Minibinder variants against prefoldin subunit 1

The target is prefoldin subunit 1 from Sordariomycetes.

Target sequence: MPTPHLFKQRELRHNKSVSPSAASVFQQTKMSISNEALQKLAREIEVQAASAQQQIGIARTQIAGKQREERLVKLTLSELSGLPNETVVYEGVGKMFAAIPVTDMAQKLEGQTRDLDNEVEKLRKRLVYLETTHKNSREHIEQMLRKA

Starting binder sequence: SNNNRYIPYTLDGESAIIYFIANDKLRKLRVPAELAEEYAEAIGEAVREGRYKEDEDGELELDLEFQ

Predicted complex (target, then binder):
């Protein structure tokens, strides 16, 4: 019985990228890679993966903060909706208060809700990018360690 | 990131109702209307600086400083 690693290793290595016109070029470039060079590359990829993981955490915290802020704005909207439409609200602006109709305050708060939704959506898209980058870096490191 | 720039109040006869958020709850405080701005400012500062505590019944105590 031939050893399983002989057939599997040969087919796996055959599936790696080589070209016939670059047979001599492939042999030149492949023979120049050392174990030290592979370890350095793996460490650089590990640094990239750690950076992505840190940025994932930051993005998740930002999303949670924006969602908390939006929930609080919606609570305020709900309370103001119980007031008569002719109610005047005094809103703090810097060191003074400005009188505005409750309906204008509600419109302002609804605009804040929309802005927060947009910011969360932007952060969600960034999070998907970071998670994909982290996954790809992990798969690359795993592949390199399997060959080392 | 909420500095309470939007602590609104409304007038209700001789009283004012000040709306603010503390411990993730919307809160109301009734004060004399003529003191509405002073209370709204003091409440805003206390909330921003965390000078409040909530008892086990959910009642909020604020440590207000008036200018």
């Amino acid at each position: 019985m031939p050893t399983p690693h002989l057939f599997k290793q040969r087919e796996l290595r055959h599936n790696k990228s080589v070209s016939p016109s670059a047979a001599s070029v492939f042999q030149q470039t492949k023979m120049s890679i050392s174990n030290e060079a592979l370890q350095k590359l793996a460490r650089e990829i590990e640094v990239q993966a750690a950076s992505a993981q840190q940025q994932i955490g930051i993005a998740r915290t930002q999303i949670a903060g924006k969602q908390r802020e939006e929930r609080l704005v919606k609570l305020t909207l709900s309370e103001l909706s119980g007031l008569p439409n002719e109610t005047v609200v005094y809103e703090g602006v810097g060191k003074m208060f400005a009188a505005i109709p409750v309906t204008d305050m509600a419109q302002k708060l609804e605009g804040q809700t929309r802005d927060l939704d947009n910011e969360v959506e932007k952060l969600r898209k960034r999070l998907v990018y970071l998670e994909t980058t982290h996954k790809n870096s992990r798969e690359h490191i795993e592949q390199m360690l399997r060959k080392a | 990131s909420n500095n309470n720039r939007y602590i609104p109040y409304t007038l209700d006869g001789e009283s004012a109702i000040i709306y603010f958020i503390a411990n993730d709850k919307l809160r109301k405080l009734r004060v004399p209307a003529e003191l509405a701005e002073e209370y709204a400012e003091a409440i805003g500062e206390a909330v921003r600086e965390g000078r409040y505590k909530e008892d086990e019944d959910g009642e909020l105590e604020l440590d207000l400083e008036f200018q």

All structures and binding outcomes here are computed predictions rather than measurements.

1. The first design applies Y19→R + L26→Q to the starting binder, our initial incumbent. Both old residues, on binder strands 2 and 3, rest against target E79. Modeling suggests that the binder loses much of its affinity. No reliable pose emerges, but the target helix may prefer the original, less polar side chains.

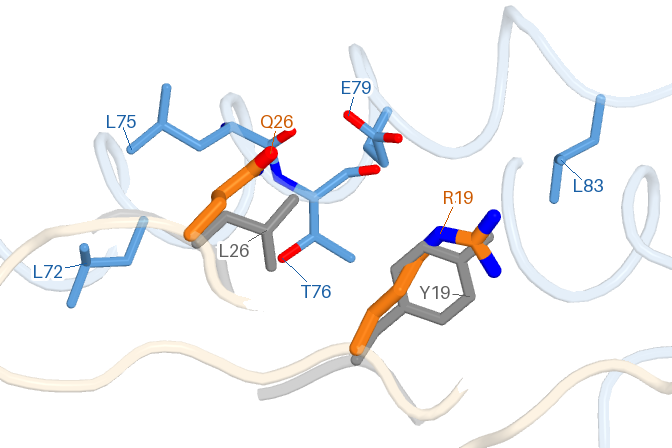
Y19→R + L26→Q is overlaid on the earlier pose near target L75 and E79, with old side chains gray, new ones orange and target residues blue. Dashes in these pictures mark polar contacts in a single prediction; a bond that most other predictions lack is treated as absent in the text.

2. In I7→E + Y19→F, binder loop residue I7 starts out grazing target Y90, G92 and F97, while Y19 lies against target E79. With these edits, the predicted association seems to deteriorate sharply. The new contacts are uncertain. Placing a charge near aromatic rings could be costly, as could removing the tyrosine hydroxyl.

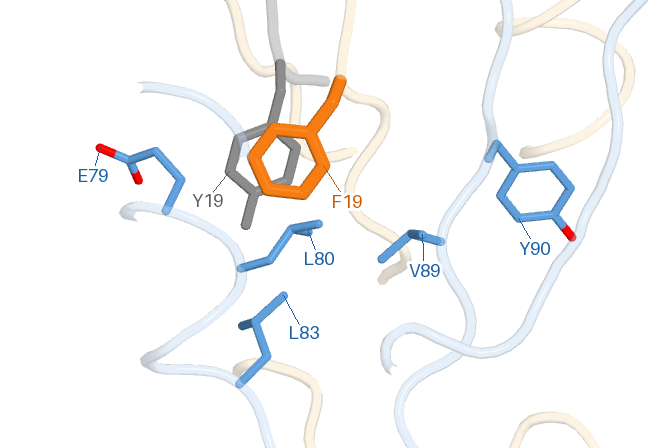
Y19→F is shown near target E79, L80 and L83.

3. I7→F + L26→N replaces the same lightly engaged isoleucine and the leucine that meets target E79. The predicted binding call is weakened relative to the incumbent. The binder cannot be placed with confidence, though a short, polar asparagine is plausibly a poor substitute for leucine's packing surface.

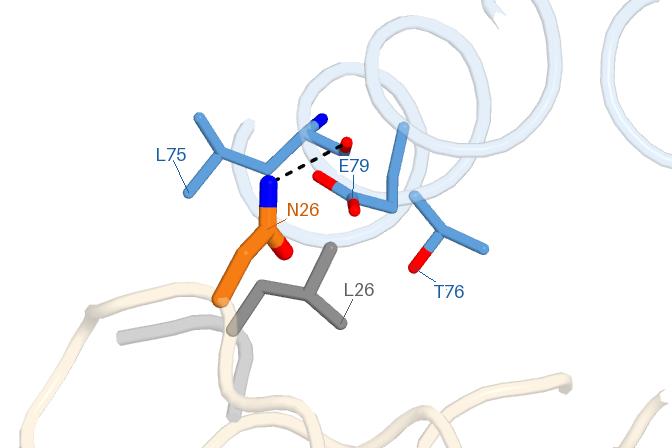
L26→N is shown beside target L75, T76 and E79.

4. R5→T + K28→H changes a loop arginine that brushes target G92 and a strand 3 lysine that packs and forms a salt bridge with target E79. Modeling suggests a large loss of affinity and gives no dependable pose. Histidine is shorter and mostly uncharged, so it probably forfeits the bridge, although either edit could contribute.

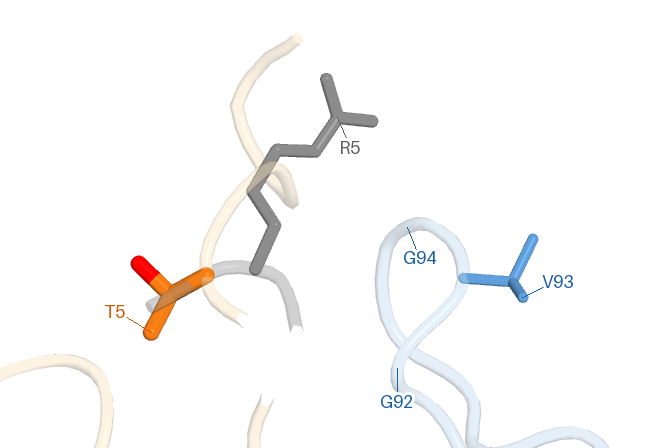
R5→T appears with target G92, V93 and G94.

5. I7→V + D24→G trims the isoleucine near target F97 and removes a loop aspartate that forms a salt bridge with target R68. With this pair, the computed association seems to deteriorate. The geometry is unresolved, but glycine cannot pair with a charge and may also loosen the loop.

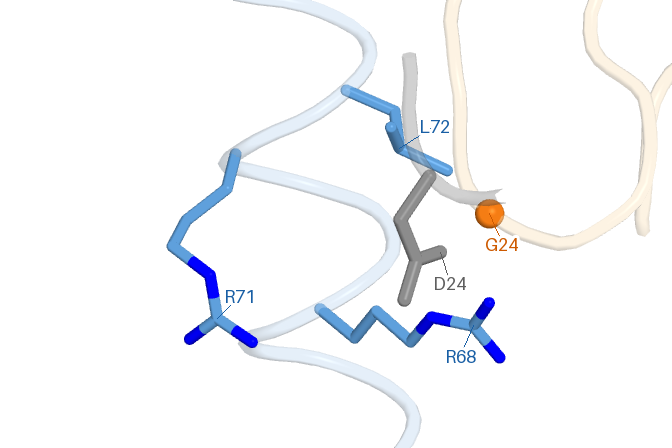
D24→G appears with target R68, R71 and L72.

6. D24→P + E37→D replaces the partner of target R68 and shortens a glutamate on binder helix 1 that leans on target F97. Relative to the incumbent, predicted binding is greatly weakened. Without a trustworthy pose, the lost charge, a constrained loop and reduced reach toward F97 all remain possible causes.

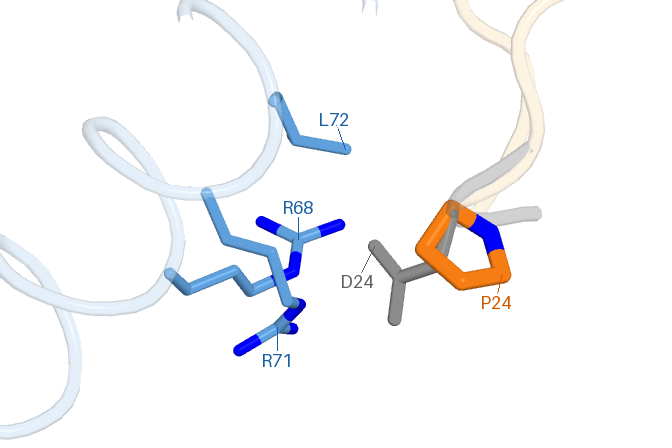
D24→P is overlaid on the earlier pose near target R68, R71 and L72.

7. A40→L enlarges an alanine on binder helix 1 that sits against target F97. Modeling suggests that affinity falls steeply, and no convincing complex forms. Because this edit comes alone, the loss belongs to position 40. The space beside the ring probably suits only a small side chain.

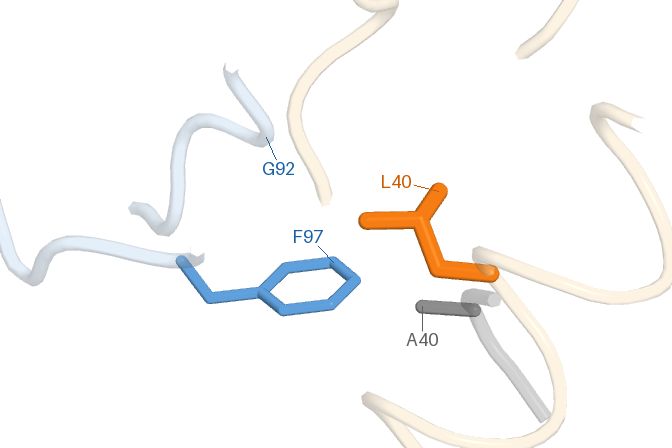
A40→L is shown with target G92 and F97.

8. L11→F + E41→L changes a strand 1 leucine resting on target Y90 and a helix 1 glutamate that just reaches target F97. With these edits, the predicted association seems to hold, and the incumbent stays. Binder F11 still meets Y90, while L41 packs against target K95 and F97. The added packing brings no evident net benefit, which the contacts do not explain.

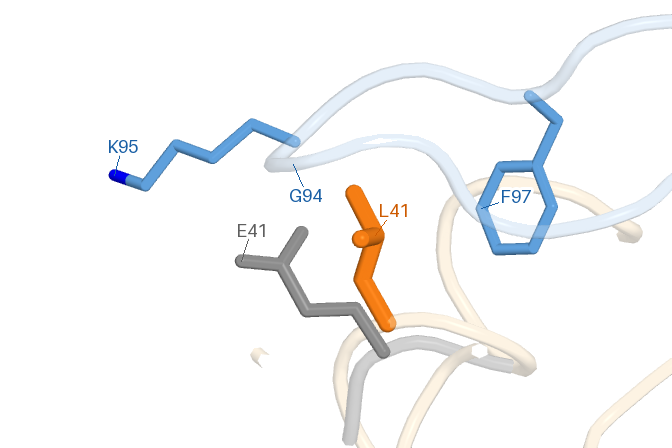
E41→L is shown beside target G94, K95 and F97.

9. L11→I + D24→Y alters the binder's contact with target Y90 and its salt bridge to target R68. The computed call is much weaker binding than the incumbent's, with no reliable placement. Tyrosine lacks aspartate's negative charge, a likely liability, but isoleucine's different branching may matter too.

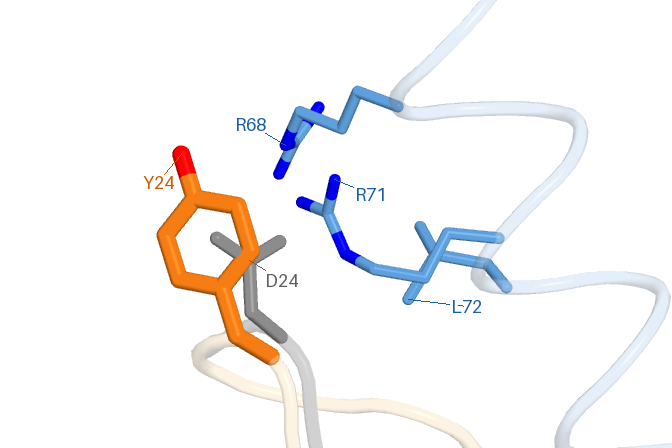
D24→Y is laid onto the earlier pose beside target R68, R71 and L72.

10. S1→Y + L11→P replaces the terminal serine, which skims target E69, and the leucine against target Y90. Modeling suggests that the binder loses considerable affinity, and its position is uncertain. Proline lacks a backbone NH and may distort binder strand 1, which pairs with target Y90 through binder Y9. The effect of S1→Y cannot be separated out.

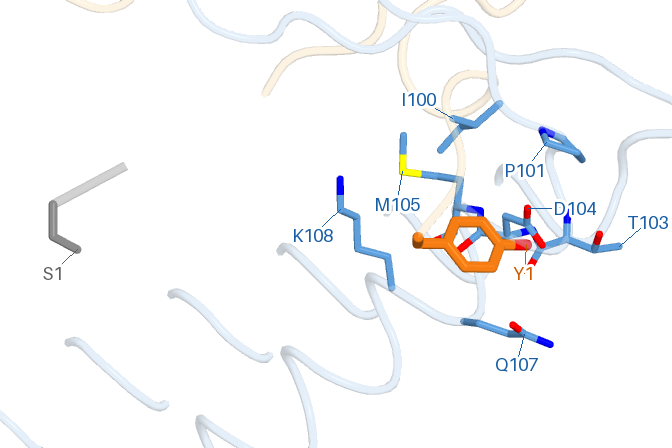
S1→Y is laid onto the earlier pose near target P101, D104 and M105.

11. D24→G now comes alone, removing the side chain that pairs with target R68. With this edit, the modeled association seems to deteriorate severely, leaving no credible pose. Every design that replaces D24 fares worse, consistent with an important salt bridge. The milder loss in design 5 hints that I7→V cushions the damage, for reasons that are unclear.

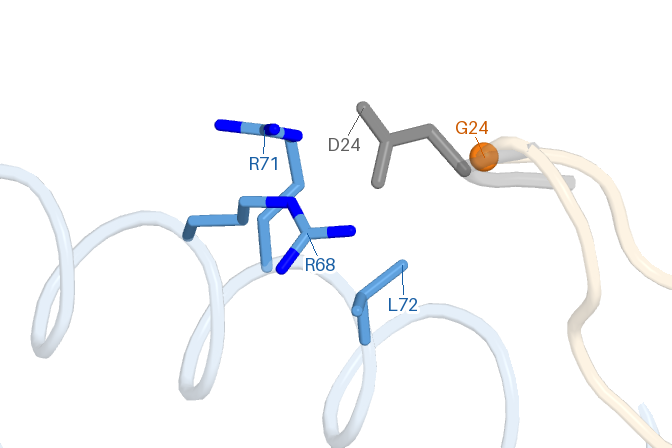
D24→G is superimposed on the earlier pose near target R68, R71 and L72.

12. I7→P + E41→R changes two binder residues with only glancing contacts: I7 with target Y90, G92 and F97, and E41 with F97. Predicted binding is greatly improved, and this design becomes the incumbent. Binder R41 hydrogen-bonds to the backbone of target K95 and packs against F97. Binder Y6 also settles against that ring, while P7 only grazes it. Arginine can donate a hydrogen bond where glutamate cannot, and proline may steady the loop, but neither edit is tested alone.

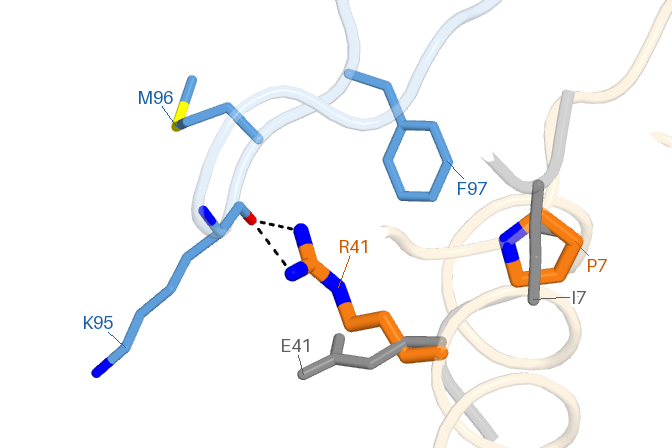
I7→P + E41→R is shown with target K95, M96 and F97.

13. Y6→P + T10→I replaces the loop tyrosine now on target F97 and a strand 1 threonine against target T87 and V89. Modeling suggests that the binder gains affinity, so both edits carry forward. Binder P6 meets target G92 and F97, and I10 adds target L83 to the threonine's contacts, although binder R41 loses its packing against F97. Broader hydrophobic coverage, a stiffer loop or both may account for the gain.

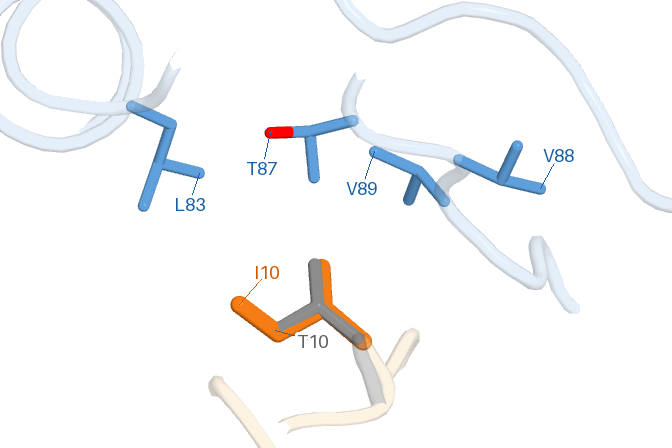
T10→I appears among target L83, T87 and V89.

14. P8→I replaces a strand 1 proline that, in the incumbent, only brushes target V89, Y90 and E91. With this edit, the predicted association seems to improve, giving a new incumbent. Binder I8 packs against target L80, V89 and E91, probably filling space between helix and strand with its nonpolar side chain. Binder R5 trades a salt bridge with target E91 for packing and a bridge with E69, plus a hydrogen bond to Q112. Binder P6 and K28 lose their packing against target F97 and E79, respectively.

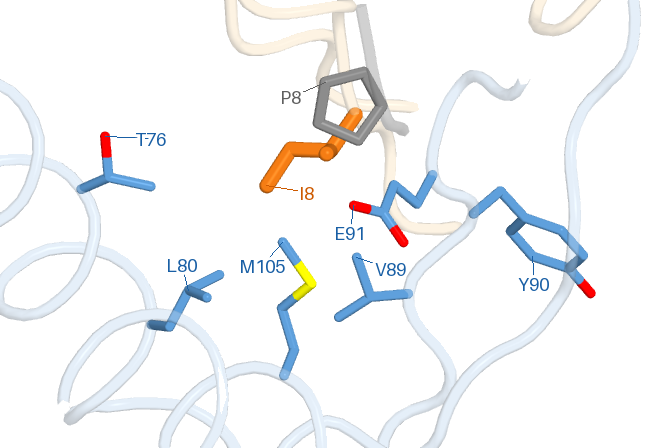
P8→I appears among target L80, V89 and E91.

15. A40→E puts a longer, charged side chain where alanine meets target F97. The predicted call is far weaker binding than the incumbent's. Binder E40 still contacts F97 and R41 regains it, but P6 and I8 lose their packing against target G92 and L80, and P7 loses its backbone hydrogen bond to G92. As with leucine, extra bulk is the likely problem, here perhaps levering the nearby loop away.

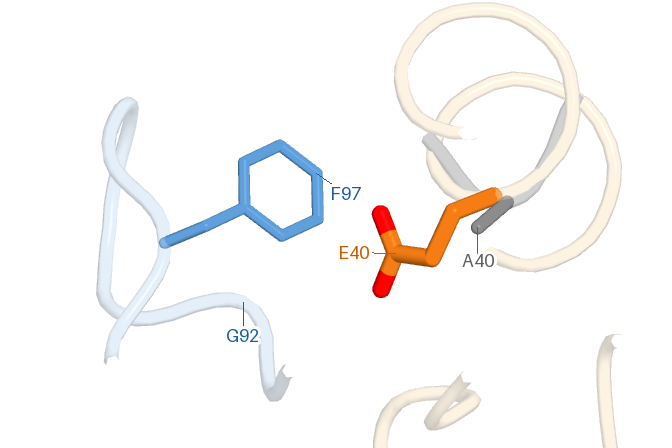
A40→E is shown with target G92 and F97.

16. Y19→K + R41→D replaces the tyrosine against target E79 and the arginine bonded to the backbone of target K95. Modeling suggests a large drop in affinity. Binder K19 keeps the packing and adds a salt bridge to E79, but D41 cannot donate the hydrogen bond and merely skims target F97. Binder P7 loses its bond to target G92, while I8 and L26 slip off target L80 and L75. The new charge pair apparently cannot offset these losses.

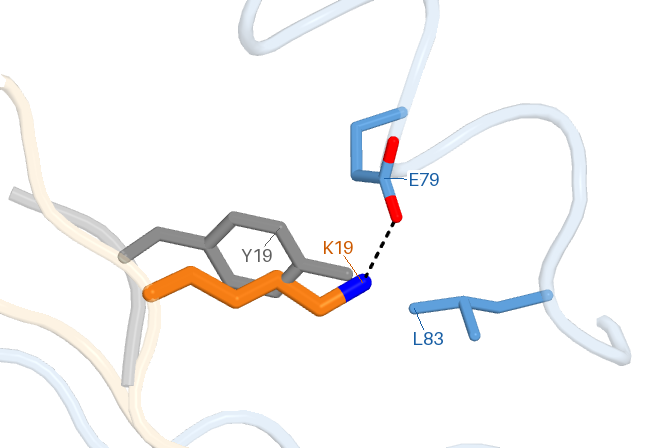
Y19→K is shown beside target E79 and L83.

17. N3→S + I21→V shortens a loop asparagine that packs and hydrogen-bonds with target E69, and a strand 2 isoleucine against target L72. With these edits, the computed association seems to hold, and neither is kept. Binder V21 still reaches L72, but S3 has no stable contact. Binder R5 loses packing against E69 as P7 gains it against target F97. The contacts made by N3 may therefore be dispensable.

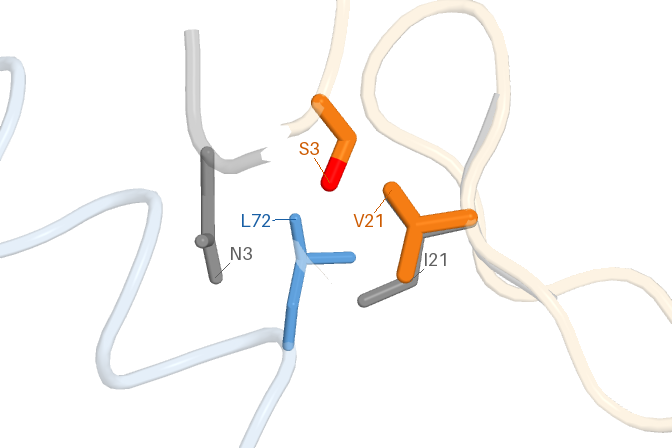
N3→S + I21→V is shown with target L72, the old binder laid onto the new pose.

18. I8→Y + K25→R changes the isoleucine against target L80, V89 and E91, and a strand 3 lysine that scarcely reaches target L72. Predicted binding is about unchanged, so the incumbent stays. Binder Y8 keeps those contacts and adds target T76 and M105, while R25 remains peripheral. Binder P7 gains packing against target F97, but K28 loses its salt bridge to target E79. The gains and the loss may cancel.

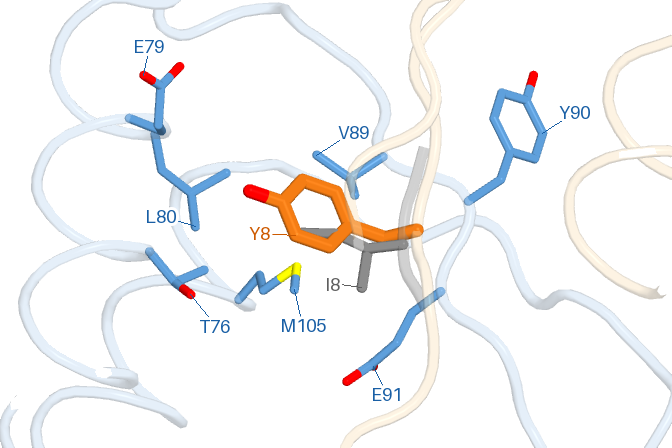
I8→Y appears among target T76, L80, V89, E91 and M105.

The best overall is design 14, predicted to bind far better than the start. It carries Y6→P + I7→P + P8→I + T10→I + E41→R, and its interface is modeled with confidence.

Final binder sequence: SNNNRPPIYILDGESAIIYFIANDKLRKLRVPAELAEEYARAIGEAVREGRYKEDEDGELELDLEFQ

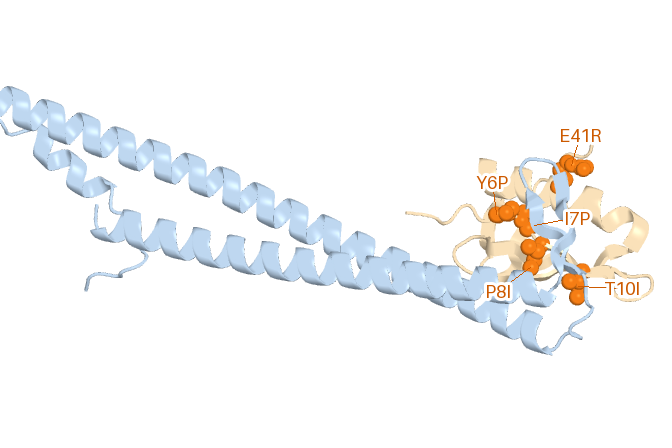
The final complex shows the target in pale blue and the binder in pale orange, with side chains that differ from the start as orange spheres.

For this target, the predictions favor a binder that lies along the target's strand, with backbone hydrogen bonds from binder P7 and Y9 to target G92 and Y90. Hydrophobic side chains at binder positions 8, 10 and 11 cover target L80, L83, V89 and Y90. Isoleucine suits 8 and 10, and aromatic rings appear tolerated at 8 and 11. Prolines fit at loop positions 6 and 7, though each arrives with another edit. Around target F97, the favored arrangement is packing from binder Y9 and E37, a small alanine at 40, and a long hydrogen-bond donor at 41 that reaches the backbone of target K95.

Along the target helix, the predictions favor an acid at binder 24 for target R68, lysine at 28 and tyrosine at 19 for target E79, and aliphatic side chains at 21 and 26 for target L72 and L75. They argue most directly against enlarging binder A40 or removing D24. Paired edits also caution against replacing Y19, making position 26 polar or putting proline at 11.